# Design review: an antibody Fv against a Nocardia helix-turn-helix protein

The target was a helix-turn-helix domain-containing protein from Nocardia.

Target sequence: MVTQEEFDRQFGEPAAALRQRIEYQRMELAYTFGKSVRAARESRGWSVPGLARRARVSRAEIAAIEAGRSLPAAVTERVAATVGVRAPGVLGDSP

Starting Fv, with heavy (HC) and light (LC) chains each numbered sequentially: VH: QVQLQESGPGLVKPSETLSLTCTVSGGSINSFSDRFTWIRQSPGKGLEWIGHINLLGITSYNPSLKSRLTISIDTSKTQFSLKLSSVTAADTAIYYCVRVNIFSPDDIWGQGTMVTVSS VL: DIQMTQSPSSLSASVGDRVTITCQASQDVQYMLNWYQQKPGKAPKLLIYDTNKLHTGVPSRFSGSGSGTDFTFTISSLQPEDIATYFCQHNFLFRAAFGGGTKVEIK

Predicted structure:
């Protein structure tokens, strides 16, 4: 699980303002996605291994997603489609 | 025990700028996951989210207010502020400042301050 | 932007009744839907976050369900102290919006 302490550590160091803004948004999207995946999996009554099998990803990848970690688009898109939620890239799209 | 307190004029003339400050006391404001938020409530529109700012200065605004709205933060004074330009009677409301956190459901609300827009 | 449509706008019920309030989002907010209680003269108080999770100290007669665009808030057995206005609120991603509120009264 991404914690508040880890999140705060990421942004406590000097960085270019634009890079900080992009990274902040990316981390927030990953956290939101992880919460949605866990909620959707639990509402279906699926275990972590059960979701991993259905999405054809590893159990470690499911655990990482549900903890709010960023993973490659191919992994997150498969998981999103399997549980019926929107992937992080789709969540953050704007015109 | 963190506390939030709104301050500013309770009466603002039409076409002028509404300006409010929220002072944060009784704890640290050192989390980048905090969203320092303004919310208002009027008899006609109920509760309306205005926008928020974090310690990095990243803002998000209600699109209906965005063209008139500035939220800013001064971490050295433990304060954040709201400016809403070109006000009309529709901006009459109780204004709340709120600390919202991404990871915790423990919102902290100020007591609210009434702002009336009138001649 | 995402609008929240809450119904009913008001209701009256007897002590012990089951009360149900609904909220519909104009776009998919997934599970990012909260419920607040507001008593006269006071700031809103969070009751339920992330669709169905009770905030600390909230009685178990309060519950929430739903996902995506359709959400339900339930008081299983209405008590006199539950007289208040209830609001749904999405906090999906970088923005938030409130429903119009439901005023709950005792008959």
């Amino acid at each position: 699980m991404v914690t508040q302490e880890e999140f705060d550590r990421q942004f406590g160091e000097p960085a270019a303002a634009l890079r900080q803004r992009i990274e902040y948004q990316r981390m927030e999207l990953a956290y939101t996605f992880g919460k949605s995946v866990r909620a959707a999996r639990e509402s279906r009554g699926w275990s972590v291994p059960g979701l991993a099998r259905r999405a054809r990803v590893s159990r470690a990848e499911i655990a990482a997603i549900e903890a709010g970690r960023s993973l490659p688009a191919a992994v997150t898109e498969r998981v999103a489609a399997t549980v019926g939620v929107r992937a992080p890239g789709v969540l953050g799209d704007s015109p | 025990q963190v506390q939030l307190q709104e301050s500013g004029p309770g009466l603002v003339k039409p076409s002028e700028t509404l300006s409010l400050t929220c002072t944060v006391s009784g704890g640290s404001i050192n989390s980048f996951s905090d969203r320092f938020t303004w919310i208002r409530q009027s008899p006609g529109k109920g509760l309306e989210w205005i926008g928020h700012i974090n310690l990095l200065g990243i803002t998000s605004y209600n699109p209906s207010l965005k063209s008139r709205l500035t939220i800013s933060i001064d971490t050295s004074k433990t304060q954040f502020s709201l400016k809403l330009s070109s006000v009309t009677a529709a901006d009459t409301a109780i204004y709340y400042c709120v600390r919202v956190n991404i990871f915790s459901p423990d919102d902290i609300w100020g007591q609210g301050t009434m702002v009336t827009v009138s001649s | 932007d995402i609008q929240m449509t809450q119904s009913p706008s008001s209701l009256s019920a007897s002590v012990g009744d089951r009360v149900t309030i609904t909220c519909q989002a104009s776009q998919d907010v997934q599970y990012m839907l909260n419920w607040y209680q507001q008593k006269p003269g006071k700031a809103p108080k969070l009751l339920i976050y992330d669709t169905n999770k009770l905030h600390t100290g909230v009685p178990s007669r309060f519950s929430g369900s739903g996902s995506g665009t359709d959400f339900t808030f339930t008081i299983s057995s209405l008590q006199p102290e539950d007289i208040a206005t209830y609001f749904c609120q999405h906090n999906f991603l970088f923005r938030a919006a409130f429903g119009g509120g439901t005023k709950v009264e005792i008959k």

All structures and changes in binding described here were predicted, not measured.

## HC F103L

The HC F103L variant was predicted to bind worse than the starting design, which remained the template. Leucine kept this CDR-H3 position against target Tyr31, but the pose shifted and other contacts were lost, including the HC Phe32 backbone hydrogen bond to target Tyr24.

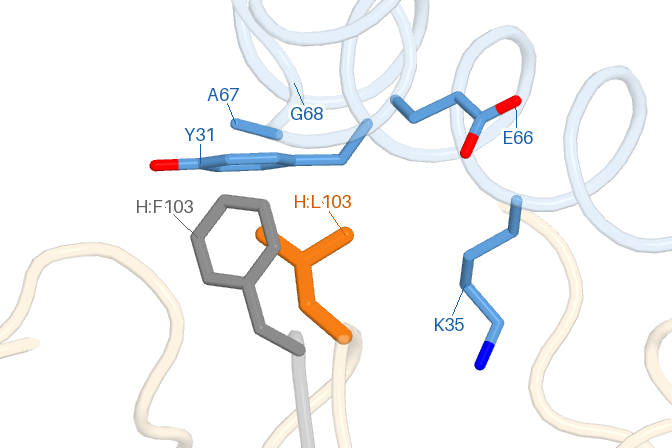
HC F103L near target Tyr31 and Lys35, with the old binder laid onto the new pose, the old side chain gray, the new one orange and target residues blue. Dashes in these pictures mark polar contacts in a single prediction; the discussion ignores those that don't recur across predictions.

## HC S31T

With HC S31T, predicted binding stayed put. Neither side chain made steady contact with the target from CDR-H1. The pose moved, trading some contacts for others, and the template was unchanged.

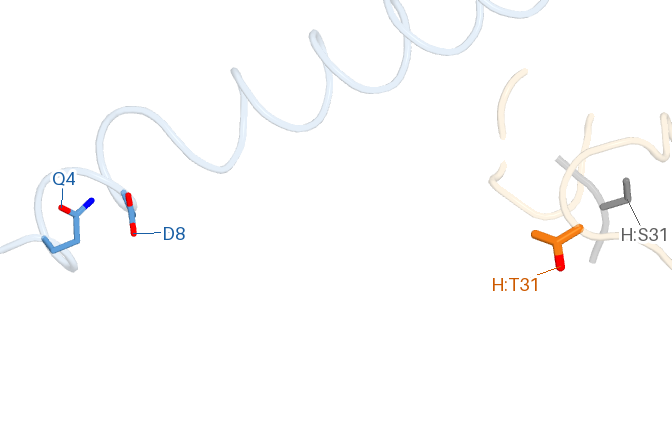
HC S31T, shown with target Gln4 and Asp8.

## LC K53H

The substitution LC K53H brought a predicted improvement. Lysine had no steady partner, whereas histidine lay against target Arg38 and Glu42 and hydrogen-bonded to both. Its ring can donate and accept hydrogen bonds, which plausibly suited these oppositely charged neighbors. This CDR-L2 variant became the template.

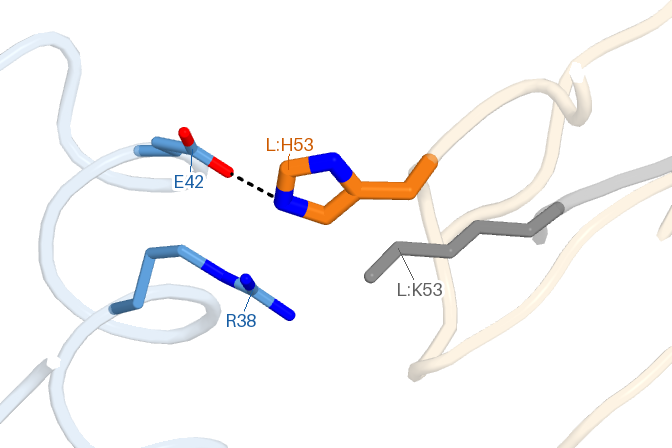
LC K53H beside target Arg38 and Glu42.

## LC N52H

With LC N52H, the complex was expected to form more readily. Asparagine had only grazed target Ala39, Glu42 and Ser43. Histidine rested on Ala39 and hydrogen-bonded to Glu42, apparently outweighing losses that included the hold of LC His53 on target Arg38. The substitution was carried forward.

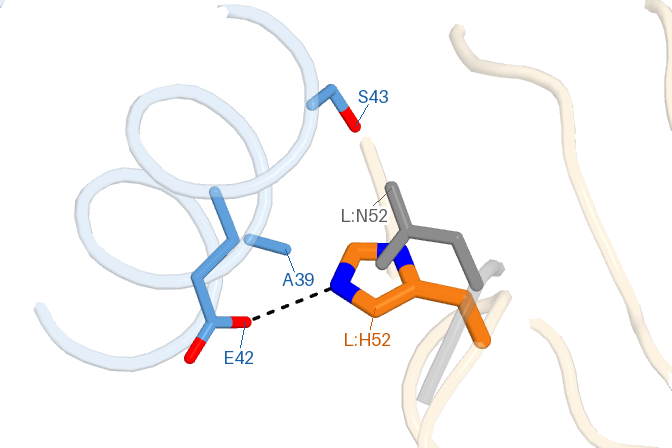
LC N52H beside target Ala39, Glu42 and Ser43.

## LC Q30K+M32L

The LC Q30K+M32L variant was predicted to bind far worse. In the template's CDR-L1, Gln30 hydrogen-bonded to target Ser36 and the Arg86 backbone, while LC Met32 leaned on target Lys35 and Ser36. The variant could not be placed reliably on the target, so no contacts could explain the drop. It was discarded.

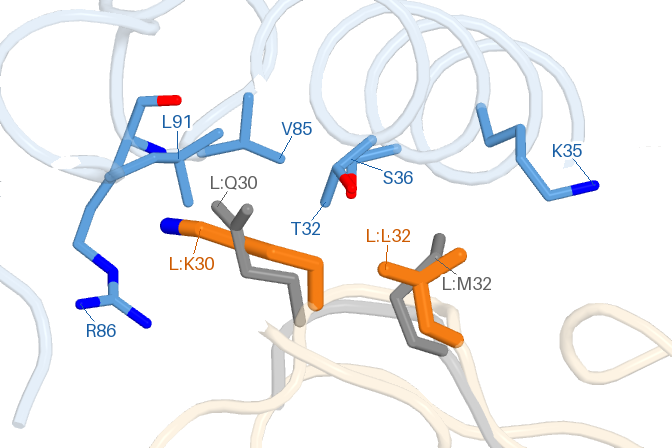
LC Q30K+M32L laid onto the earlier design's pose, near target Lys35, Ser36 and Arg86.

## LC L93M

Predicted binding went down with LC L93M. Leucine in CDR-L3 touched target Thr32, and the longer methionine also reached Leu29 and Leu91. However, LC Gln30 lost its hydrogen bond to the target Arg86 backbone, which may have cost more than the packing gained. Leucine stayed.

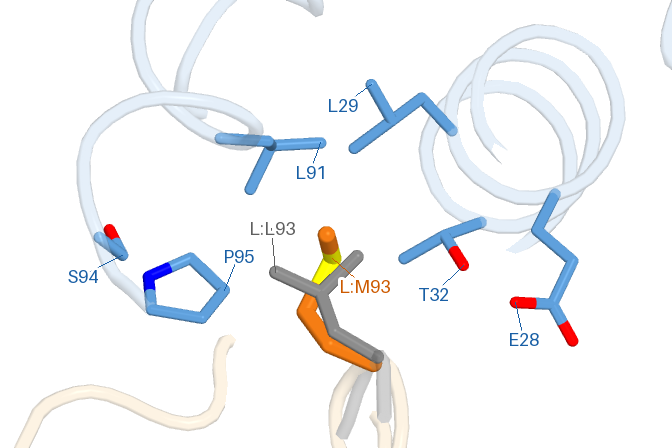
LC L93M among target Leu29, Thr32 and Leu91.

## LC L93I

The substitution LC L93I brought no appreciable change in computed binding. Isoleucine exchanged target Thr32 for Leu29, and HC Asn54 gained a hydrogen bond to target Tyr24. The trade appeared even, and the template kept leucine.

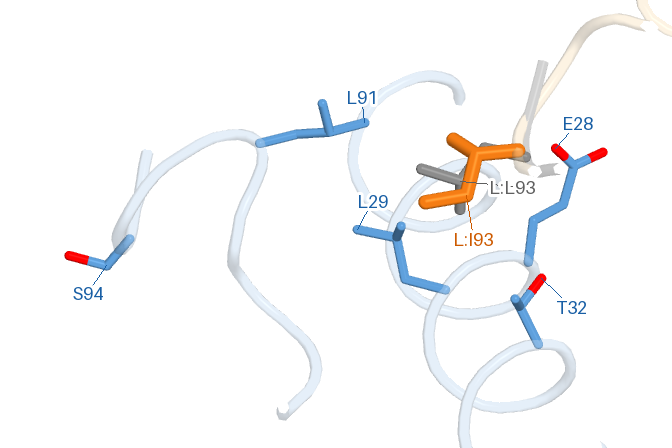
LC L93I near target Leu29 and Thr32.

## LC Y31H

With LC Y31H, the complex was expected to form less readily. Tyrosine covered a nonpolar patch made of target Ala39, Ala40 and Val85. The smaller, more polar histidine kept the alanines but lost Val85, a likely reason for the decline. Tyrosine was retained.

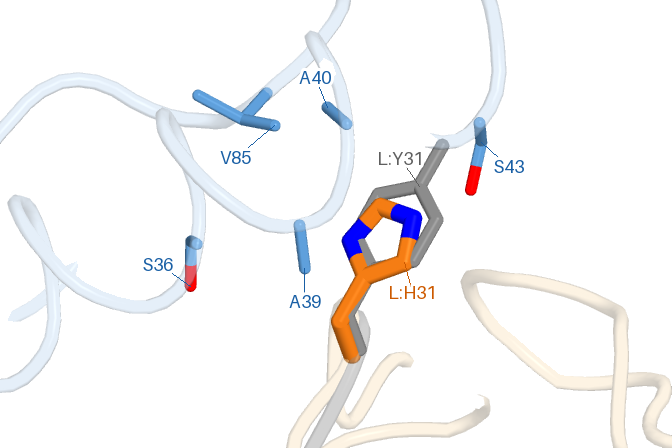
LC Y31H facing target Ala39, Ala40 and Val85.

## HC F32L

The HC F32L variant was predicted to bind about equally well. Phenylalanine only brushed target Met27, and leucine only brushed target Tyr24, so neither hydrophobic side chain seemed to contribute much. The template stood.

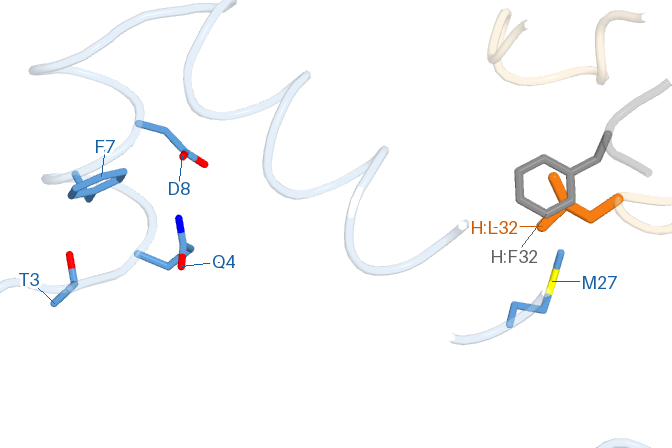
HC F32L, shown with target Phe7 and Met27.

## HC F32R+F103A

Predicted binding went up with HC F32R+F103A. Where phenylalanine had hardly engaged, HC Arg32 formed a salt bridge with target Glu23 and lay along Met27. HC Ala103 still touched target Tyr31, though the backbone hydrogen bond there was lost. Elsewhere, LC His53 regained contact with target Arg38, and LC Asp50 exchanged its salt bridge with target Lys35 for packing.

Arginine's charged tip and long aliphatic stem plausibly suited an acid beside a methionine, but neither substitution was tried alone, so the gain belonged to the pair. Both entered the template.

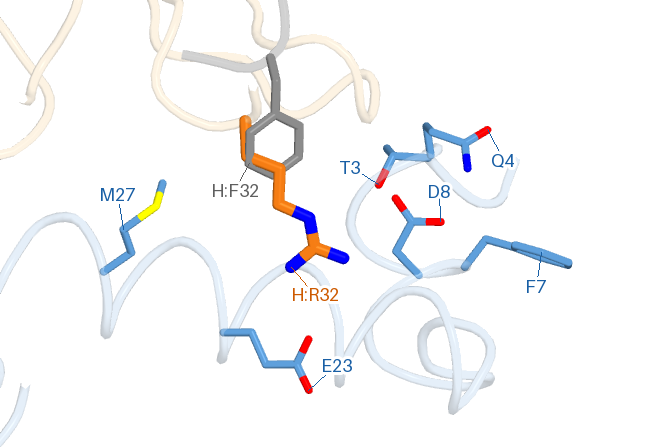
HC F32R near target Glu23 and Met27.

## LC Q30L

The substitution LC Q30L left computed binding essentially unchanged. Glutamine's hydrogen bonds to target Ser36 and Arg86 gave way to packing against those residues and Leu91. Together with new CDR-L3 contacts to target Glu28, this may have compensated. Glutamine stayed.

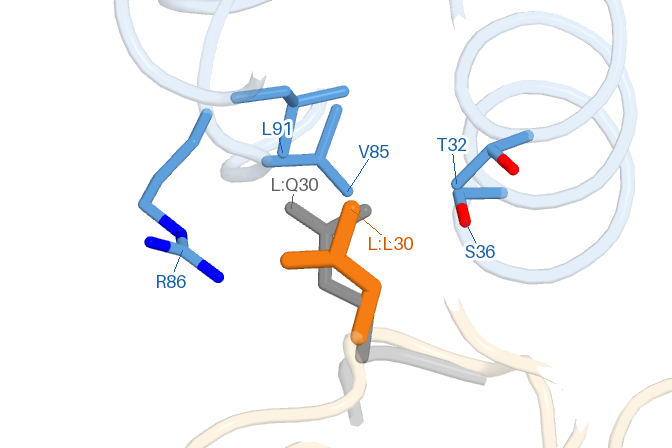
LC Q30L among target Ser36, Arg86 and Leu91.

## HC I102S

With HC I102S, the complex was expected to form as readily as before. Isoleucine lay across target Met27, Glu28 and Tyr31. Serine lost Met27 and hydrogen-bonded to Glu28, while keeping the Tyr31 contact and a backbone hydrogen bond to target Lys35. A polar contact apparently made up for lost bulk, and the template was unchanged.

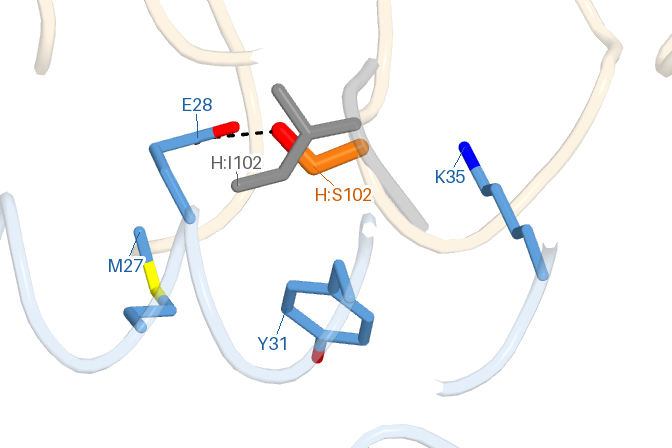
HC I102S beside target Met27, Glu28, Tyr31 and Lys35.

## LC Q30K+M32L with HC F32R+F103A in place

On this template, the LC Q30K+M32L variant was predicted to bind about equally well. LC Leu32 matched methionine's contacts with target Thr32 and Lys35. LC Lys30 lost glutamine's hydrogen bonds and LC Asp28 released target Arg86, while CDR-L3 gained contacts with target Glu28. The pair was not adopted, but the contrast with its earlier large drop suggested that its effect depended on the rest of the binder.

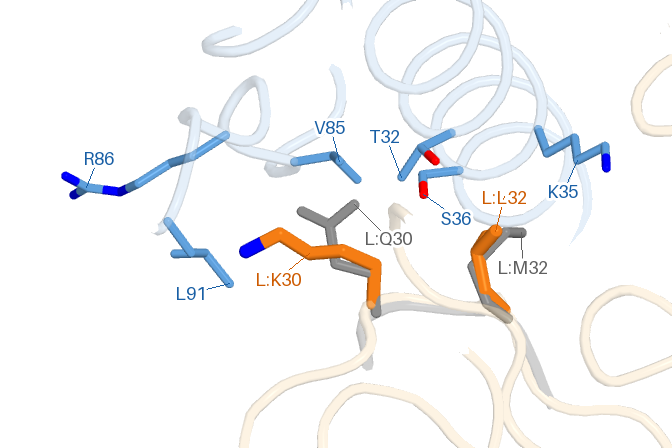
LC Q30K+M32L near target Thr32, Lys35, Ser36 and Arg86.

## LC H53N

Predicted binding held steady with LC H53N. Asparagine lost histidine's contact with target Arg38 but preserved the hydrogen bond to Glu42, suggesting that this bond was the more useful feature of the position. The template kept histidine.

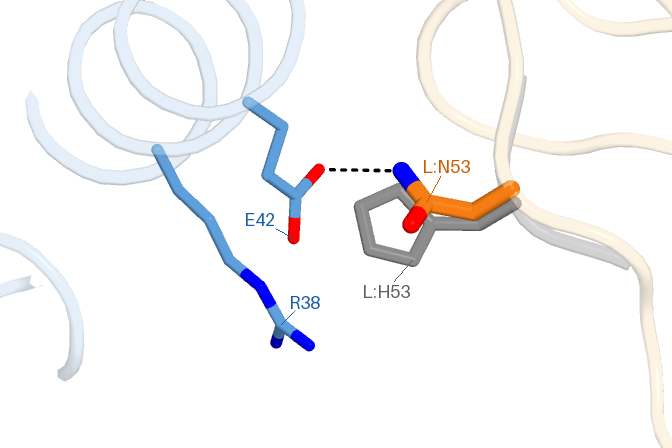
LC H53N beside target Arg38 and Glu42.

## LC Y31G

The substitution LC Y31G brought a large predicted decline. Tyrosine had spanned target Ser36, Ala39, Ala40 and Val85, whereas glycine scarcely reached Ala39. LC Asp28 also lost its bonds to target Arg86, and HC Ile102 its backbone hydrogen bond to target Lys35. Removing the ring probably both uncovered the patch and loosened CDR-L1. Tyrosine stayed.

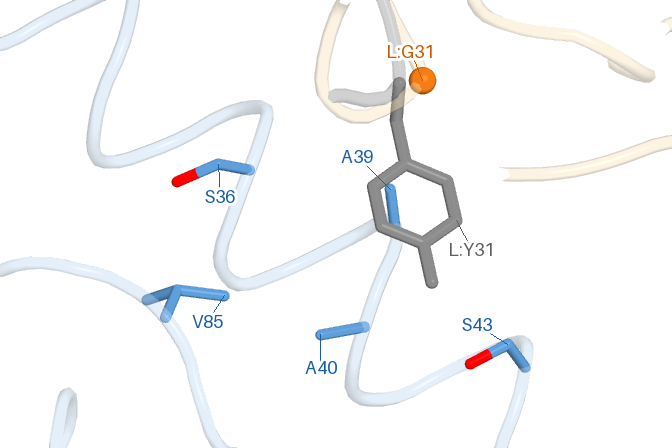
LC Y31G facing target Ser36, Ala39, Ala40 and Val85.

## LC H52Y+F92L

With LC H52Y+F92L, the complex was expected to form less readily. LC Tyr52 remained on target Ala39 but lacked histidine's hydrogen bond to Glu42. LC Leu92 only skimmed target Thr32, where phenylalanine had pressed against both Thr32 and Leu91. Either loss could have been responsible, and neither substitution was kept.

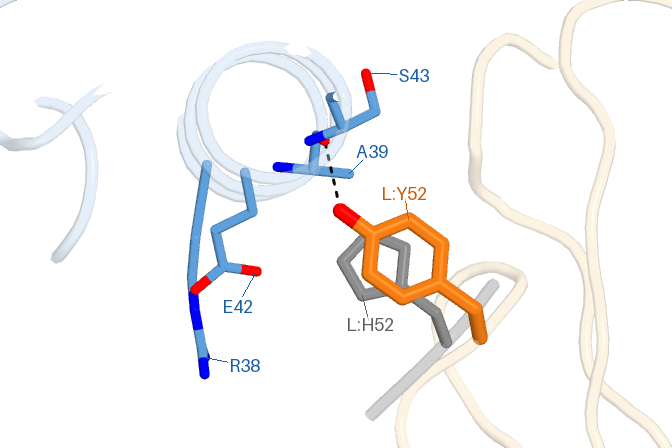
LC H52Y near target Ala39 and Glu42.

## HC S33K + LC D28E

The HC S33K + LC D28E variant was predicted to bind about as well as the template. HC Ser33 had hardly reached target Met27, while lysine lay against target Tyr31 and hydrogen-bonded to it. LC Glu28 kept aspartate's charge but lost its salt bridge and backbone hydrogen bond to target Arg86. Gain and loss may have cancelled, and the template stood.

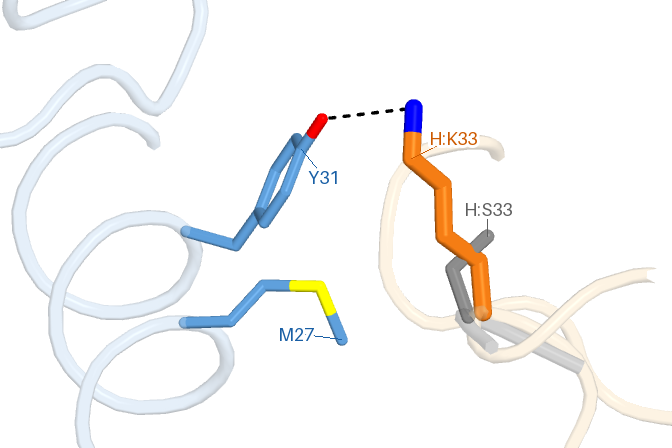
HC S33K near target Met27 and Tyr31.

## HC N54L

With HC N54L, predicted binding stayed level. Both side chains rested on target Tyr24, so this CDR-H2 contact did not appear to need an amide. The substitution was not carried forward.

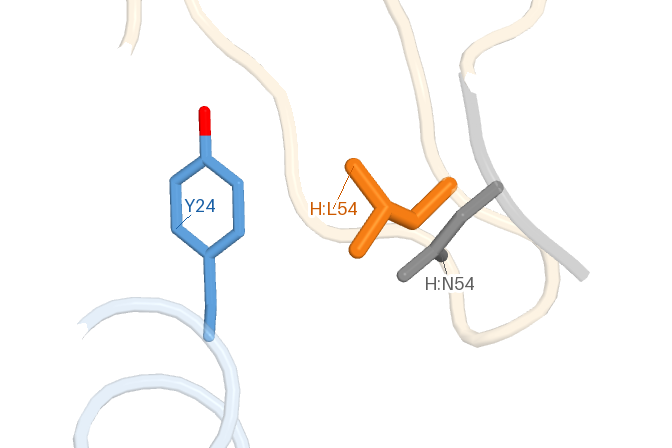
HC N54L beside target Tyr24.

## HC F32R+F103A with LC N52H+K53H

The best design carried these four substitutions. It was predicted to bind far better than the starting Fv, and its interface was modelled with confidence.

Final sequence: VH: QVQLQESGPGLVKPSETLSLTCTVSGGSINSRSDRFTWIRQSPGKGLEWIGHINLLGITSYNPSLKSRLTISIDTSKTQFSLKLSSVTAADTAIYYCVRVNIASPDDIWGQGTMVTVSS VL: DIQMTQSPSSLSASVGDRVTITCQASQDVQYMLNWYQQKPGKAPKLLIYDTHHLHTGVPSRFSGSGSGTDFTFTISSLQPEDIATYFCQHNFLFRAAFGGGTKVEIK

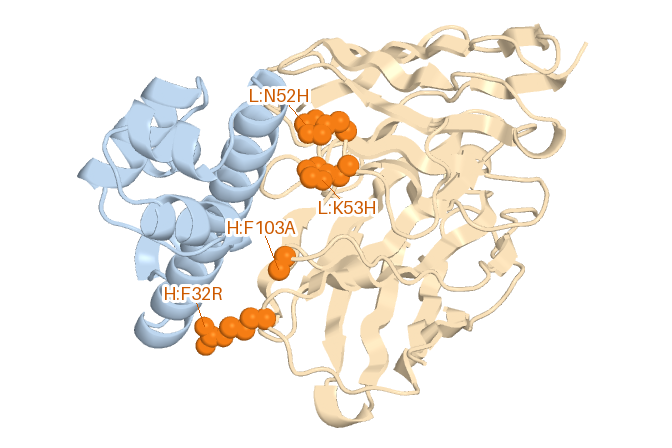
The whole final complex, with the target pale blue, the binder pale orange and side chains that differ from the start as orange spheres.

## What the predictions favored

The predictions favored giving weakly engaged positions a polar partner on the target. At LC 52 and 53, that meant side chains able to hydrogen-bond to target Glu42: histidine at both, with asparagine an equal alternative at 53. They also favored HC Arg32 against target Glu23, tested only alongside HC Ala103.

The clearest packing requirement was a large aromatic residue, LC Tyr31, over target Ala39, Ala40 and Val85. Leucine or isoleucine suited LC 93, while LC 30, HC 54 and HC 102 accepted either polar or aliphatic side chains. The HC Arg35 salt bridge to target Glu28 persisted, as did HC Ile58 on target Arg21 and Tyr24 and LC Phe94 on target Gln25 and Glu28, but none of these positions was varied.

The predictions argued against shrinking LC Tyr31, methionine at LC 93, HC F103L alone and LC H52Y+F92L. LC Q30K+M32L was neutral at best and far worse on one template. Added packing was not enough by itself, and the favored variants all gained a hydrogen bond or salt bridge to a target glutamate.